The target is the resolvase/invertase-type recombinase catalytic domain-containing protein from Erysipelotrichaceae.

Target sequence: MDSKLNIWIHCRVTNESERILLEYQKNKVLEFLDDMNVRIIGVSQEVNAGRDPHTRALDTIKIHAQRGDLDVVIVTDKTRLLVSEERFQEFKLICEMYNVQIIDLQEGERFFQDFVLRICS

Starting minibinder sequence: RAARARRLALRAPFGGSMSRREKLREFFDLFGDFLEELDEAEELYAEIKRMAERGEGVEEDWEELKEMVEDLVETYADLEEMYAELKQ

Every structure and binding effect described here is predicted by computation, not measured.

## Step 1: Arg21Thr and Trp62Leu

These substitutions make predicted binding weaker. In the template, here the starting design, binder Arg21 lies along target Ser3, Lys4 and Leu5 and forms a salt bridge with Asp71. Threonine hydrogen-bonds to the target's Ser3 backbone and Asn37 but cannot replace that charge pair. On binder helix 3, Leu62 loses the tryptophan's contact with target Ile119. Either loss could be responsible, and neither substitution is kept.

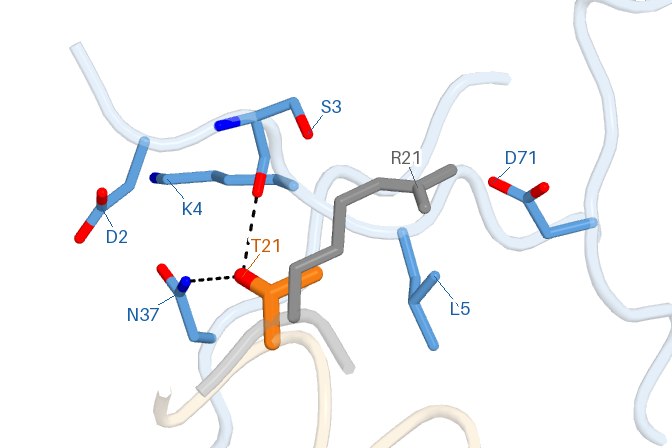
Arg21Thr near target Ser3, Leu5, Asn37 and Asp71, with the old side chain gray, the new one orange and target residues blue. Here and below, any dashes link polar atoms that lie close in one sampled model; some don't hold up in repeat predictions, and the text doesn't count them.

## Step 2: Phe34Leu and Glu42Gln

This pair is predicted to be tolerated, with about the same binding, and the template stays. Binder position 34 loses its contact with target Phe111. Gln42 still touches target Phe115, giving up both a salt bridge with Arg110 and a repulsion from Glu107, effects that may cancel. Binder Asp39 also loses its salt bridge with target Lys78.

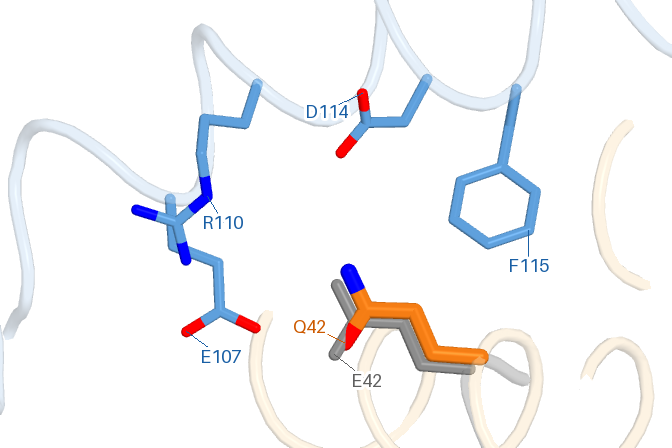
Glu42Gln with target Glu107, Arg110 and Phe115.

## Step 3: Arg21Ile and Phe34Asp

Computed binding goes down sharply, and the pair is discarded. Binder Ile21 keeps the contacts with target Ser3, Lys4 and Leu5 but not the Asp71 salt bridge. Binder Asp34 leaves target Phe111. Leucine lost that contact without evident cost, so the missing arginine or the new charge near a hydrophobic patch is a likelier cause.

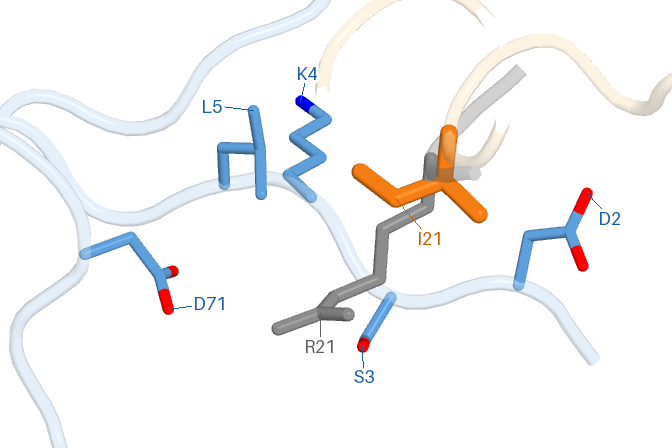
Arg21Ile with target Ser3, Lys4, Leu5 and Asp71.

## Step 4: Leu35Asn and Glu42Pro

Together these are predicted to be advantageous, and the variant becomes the template. Binder Leu35 rested against target Ile103, Asp104 and Glu107. Asparagine instead hydrogen-bonds to the Asp104 backbone and to Glu107, plausibly a better match for these polar groups.

Pro42 trades the glutamate's attraction to target Arg110 and repulsion from Glu107 for nonpolar contact with Phe111, while retaining Phe115. Proline usually strains a helix, and the gain cannot be assigned to either substitution alone. Binder Asp29 also gains a hydrogen bond to target Gln101.

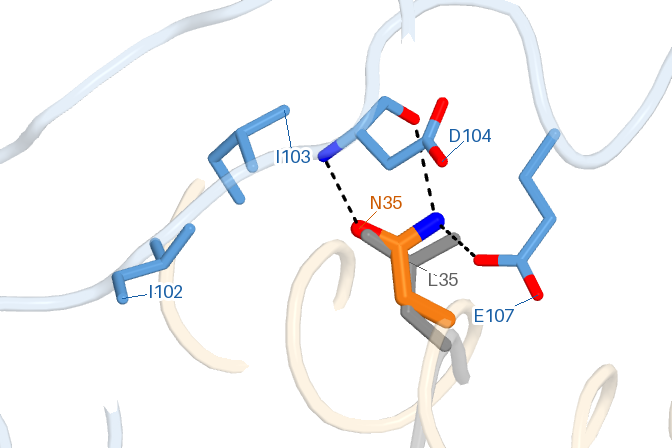
Leu35Asn with target Ile103, Asp104 and Glu107.

## Step 5: Phe28Tyr and Asn35Gly

Predicted binding is far weaker, with no reliable placement of the binder, so the template stands. Binder Phe28 normally fills a hydrophobic pocket of target Leu5, Ile7, Phe32, Met36, Val72, Ile74 and Ile103, where a hydroxyl would probably be costly to bury. Glycine removes the hydrogen-bonding side chain at binder position 35 and may loosen helix 2.

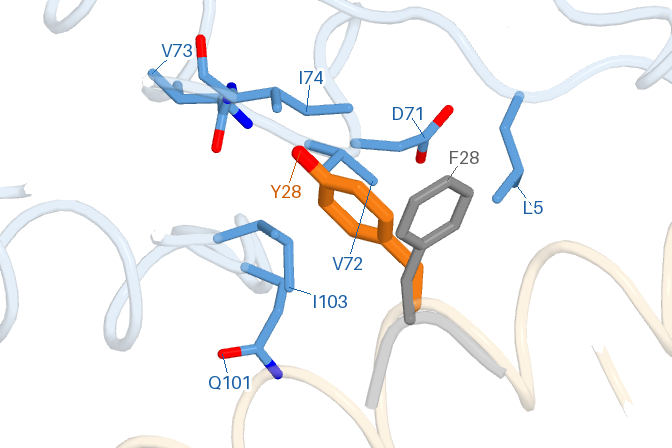
Phe28Tyr laid onto the template's pose, near target Leu5, Val72, Ile74 and Ile103.

## Step 6: Arg21Lys and Asp29Glu

Both substitutions preserve charge, yet they are predicted to be severely damaging and are dropped. Binder Lys21 hydrogen-bonds to target Ser3 but forms no salt bridge with Asp71, suggesting that arginine's reach and shape matter beyond its charge. The longer binder Glu29 only grazes target Gln101, where aspartate made a hydrogen bond.

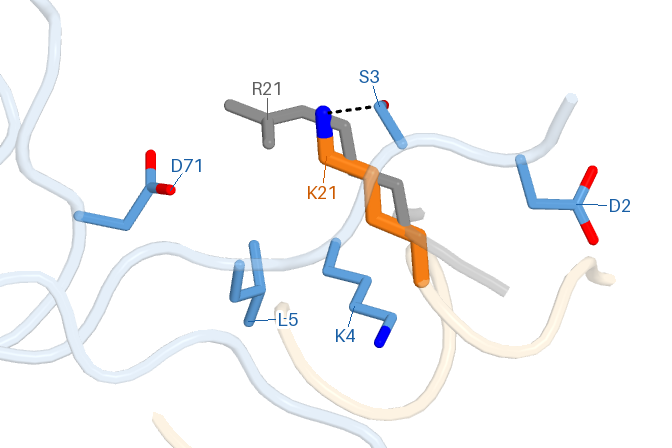
Arg21Lys with target Ser3, Lys4, Leu5 and Asp71.

## Step 7: Phe34Tyr and Leu86Ile

Computed binding is essentially unchanged, as is the template. Binder Tyr34 lies against target Gly108 as phenylalanine did, and binder Ile86 takes over leucine's contact with target Met36. Both sites appear to accept a close chemical relative.

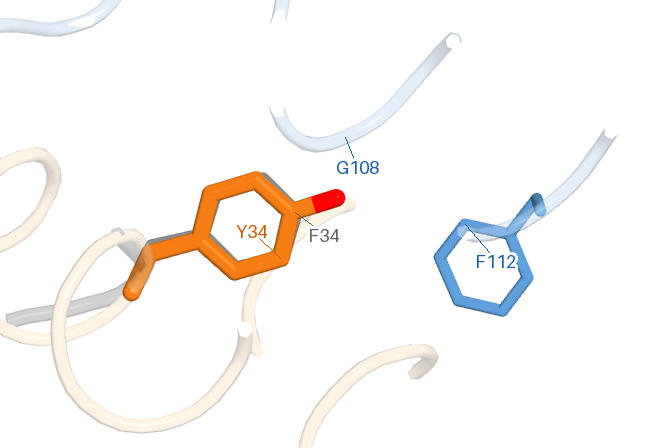
Phe34Tyr with target Gly108 and Phe112.

## Step 8: Leu38Ile and Tyr83Phe

With these two, computed binding goes down, and they are not retained. Binder Ile38 keeps leucine's contacts with target Glu107 and Phe111 but loses Gly108. On helix 3, binder Phe83 still touches target Phe32 and Met36, but without a hydroxyl it cannot hydrogen-bond to the Phe32 backbone. New bonds from binder Lys87 to the target's backbone apparently do not compensate.

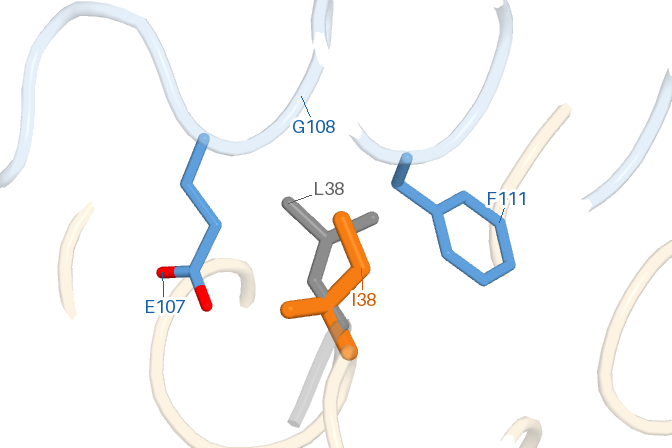
Leu38Ile with target Glu107, Gly108 and Phe111.

## Step 9: Arg20Ser and Asn35Gln

Predicted binding is much weaker, and the template is unchanged. Binder Ser20 hydrogen-bonds to target Asn37 in place of arginine's bond to the Met36 backbone. Binder Gln35 bonds to the backbone of target Ile102 and Asp104 but loses the bond to Glu107. The binder's Phe27 and Phe28 both lose contact with target Met36, so the cost may lie partly in a shifted fit.

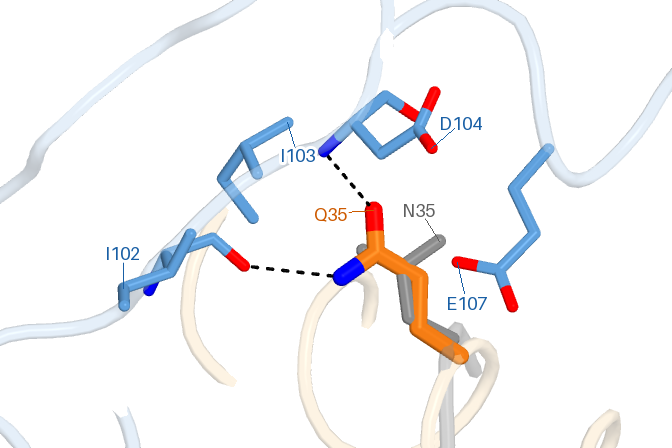
Asn35Gln with target Ile102, Ile103, Asp104 and Glu107.

## Step 10: Arg20Glu and Asn35Leu

This combination is predicted to be damaging and is set aside. Binder Glu20 also exchanges the bond to the target's Met36 backbone for one to Asn37. Restoring binder Leu35 recovers contact with target Ile103 but removes the hydrogen bonds to Asp104 and Glu107. This fits a preference for asparagine, although the charge reversal could contribute.

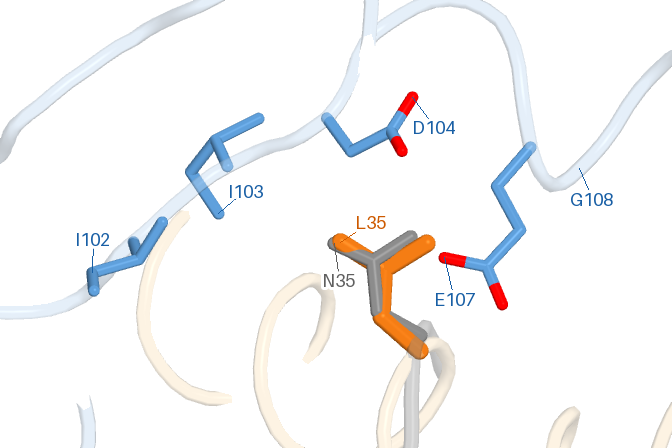
Asn35Leu with target Ile103, Asp104 and Glu107.

## Step 11: Asn35Leu and Asp39Trp

Computed binding falls, so the template stays. Binder Leu35 again gives up asparagine's hydrogen bonds. Binder Asp39 paired with target Lys78 while sitting near the like charges of Glu85 and Glu107. Tryptophan replaces these interactions with broad contact across target Lys78, Phe88, Lys92, Asp104 and Glu107. Covering this mostly charged surface does not appear to make up for the lost polar interactions.

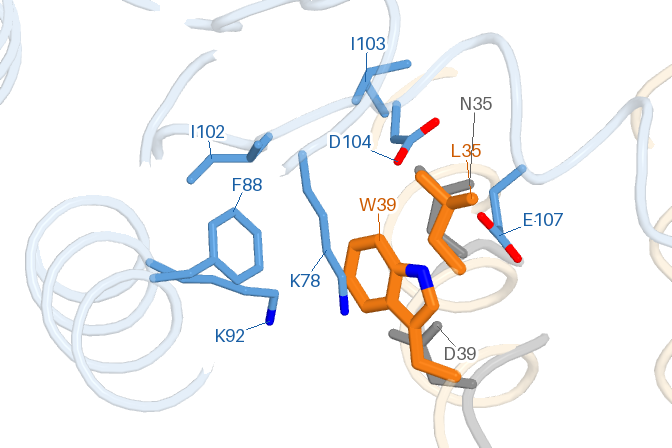
Asp39Trp and Asn35Leu with target Lys78, Phe88, Lys92, Asp104 and Glu107.

## Step 12: Ala41Ile and Leu86Lys

The pair gives weaker predicted binding and is not carried forward. Binder Ala41 touched target Phe111, whereas the bulkier isoleucine finds no consistent partner. Binder Lys86 abandons leucine's contact with target Met36 and only brushes Asp35. Since isoleucine was tolerated at position 86, that site may prefer a hydrophobic side chain.

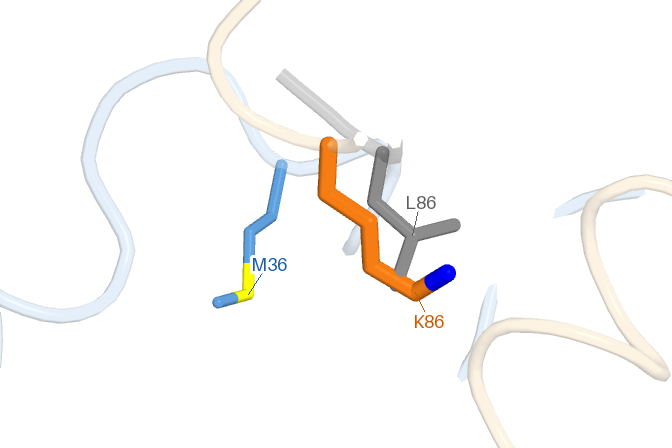
Leu86Lys with target Met36.

## Step 13: Asp39Gln and Tyr83Phe

These substitutions are predicted to be damaging, leaving the template in place. Binder Gln39 loses the salt bridge and makes only marginal contact with target Lys78 and Glu107. Binder Phe83 again lacks the bond to the target's Phe32 backbone. That loss is shared with step 8, while the Lys78 bridge vanished harmlessly in step 2, making the hydroxyl the likelier explanation.

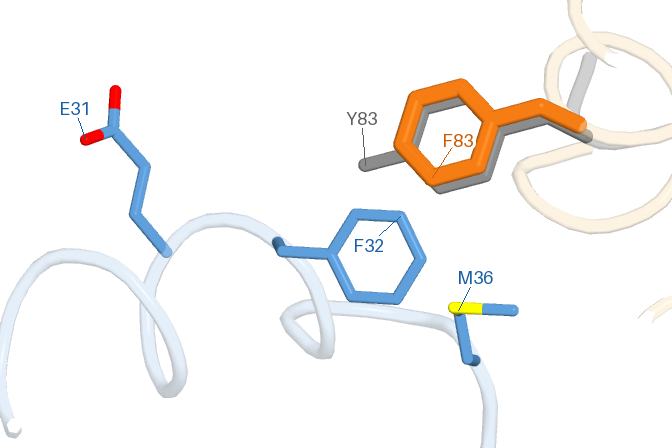
Tyr83Phe with target Glu31, Phe32 and Met36.

## Step 14: Leu38Ile and Pro42Tyr

Predicted binding is stronger, and both substitutions enter the template. Binder Tyr42 keeps proline's contacts with target Phe111 and Phe115 and adds a hydrogen bond to Asp114. A ring with a polar tip suits an aromatic patch bordered by an acid, and replacing proline may also steady the helix. On helix 3, binder Val69 and Leu72 gain contacts with target Phe111 and Phe112, respectively.

Binder Ile38 touches target Glu107 and Phe111 but not Gly108, just as in step 8. Tyrosine is therefore the more plausible source of the gain, though it is not tested alone.

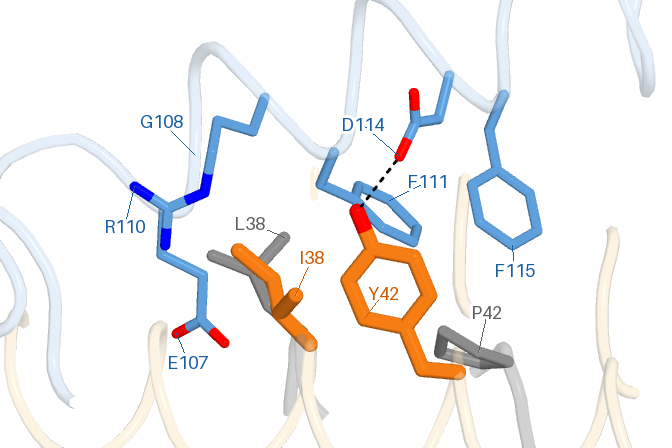
Leu38Ile and Pro42Tyr with target Glu107, Phe111, Asp114 and Phe115.

## Step 15: Phe28Tyr and Gly32Tyr

Computed binding drops steeply, no dependable pose emerges, and the pair is rejected. Tyrosine again brings a hydroxyl to the binder position facing the hydrophobic pocket. Binder Gly32 only skimmed the target strand at Gln101, Ile102 and Ile103, and a large ring may not fit there. Without a trustworthy structure, both explanations remain tentative.

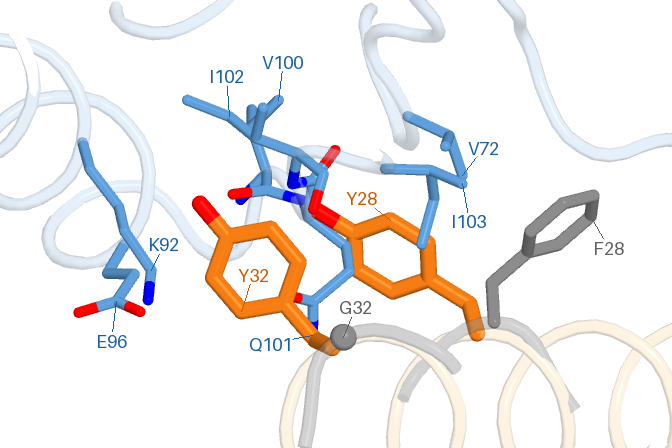
Phe28Tyr and Gly32Tyr laid onto the template's pose, near target Val72, Gln101, Ile102 and Ile103.

## Step 16: Phe28Arg and Gln88Asn

These are predicted to be highly damaging, with the binder's position left uncertain, and the template is retained. Binder Gln88, in the terminal loop, had only slight contact with target Asp35. Arginine at binder position 28 is the likelier cause, since it would put a charge into the hydrophobic pocket.

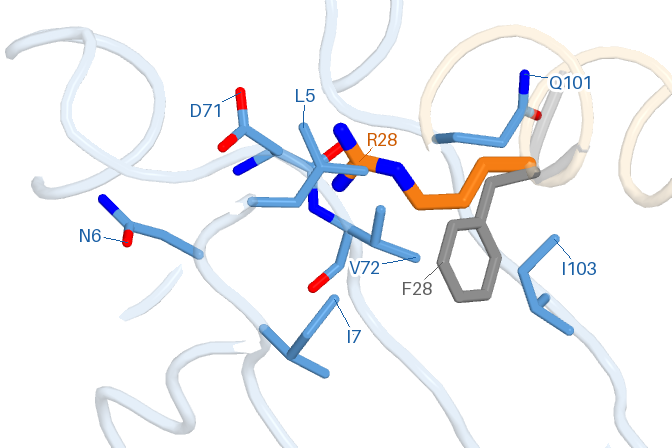
Phe28Arg laid onto the template's pose, near target Leu5, Ile7, Val72 and Ile103.

## The final design

The best design is the template from step 14, which differs from the start by Leu35Asn, Leu38Ile and Glu42Tyr. Its predicted binding is far stronger, and its interface is modelled with confidence.

Final sequence: RAARARRLALRAPFGGSMSRREKLREFFDLFGDFNEEIDEAYELYAEIKRMAERGEGVEEDWEELKEMVEDLVETYADLEEMYAELKQ

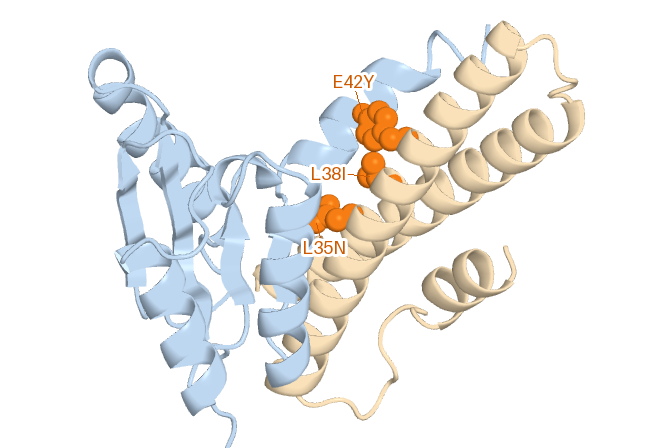
The final complex, with the target pale blue, the binder pale orange and the side chains that differ from the start as orange spheres.

The predictions favor a binder that covers two hydrophobic regions. Binder Phe28 fills the pocket around target Leu5, Phe32, Met36 and Ile103, supported by binder Leu24, Phe27 and Phe31. The target's Phe111, Phe112 and Phe115 are met by binder Ile38, Ala41, Tyr42, Tyr45 and nonpolar residues of helix 3.

Around these regions, the predictions favor specific polar partners on the binder: Arg21 for target Asp71, Asn35 for Asp104 and Glu107, Tyr42 for Asp114, and the Arg20 and Tyr83 side chains for the target's backbone. Binder positions 34 and 86 accept similar uncharged residues.

The predictions argue against polar or charged groups at binder position 28, charges at 34 or 86, extra bulk at 32 or 41, and replacing Arg21, Asn35, Asp39 or Tyr83, even with a close relative. Because every substitution was tried with a partner, these preferences remain inferences.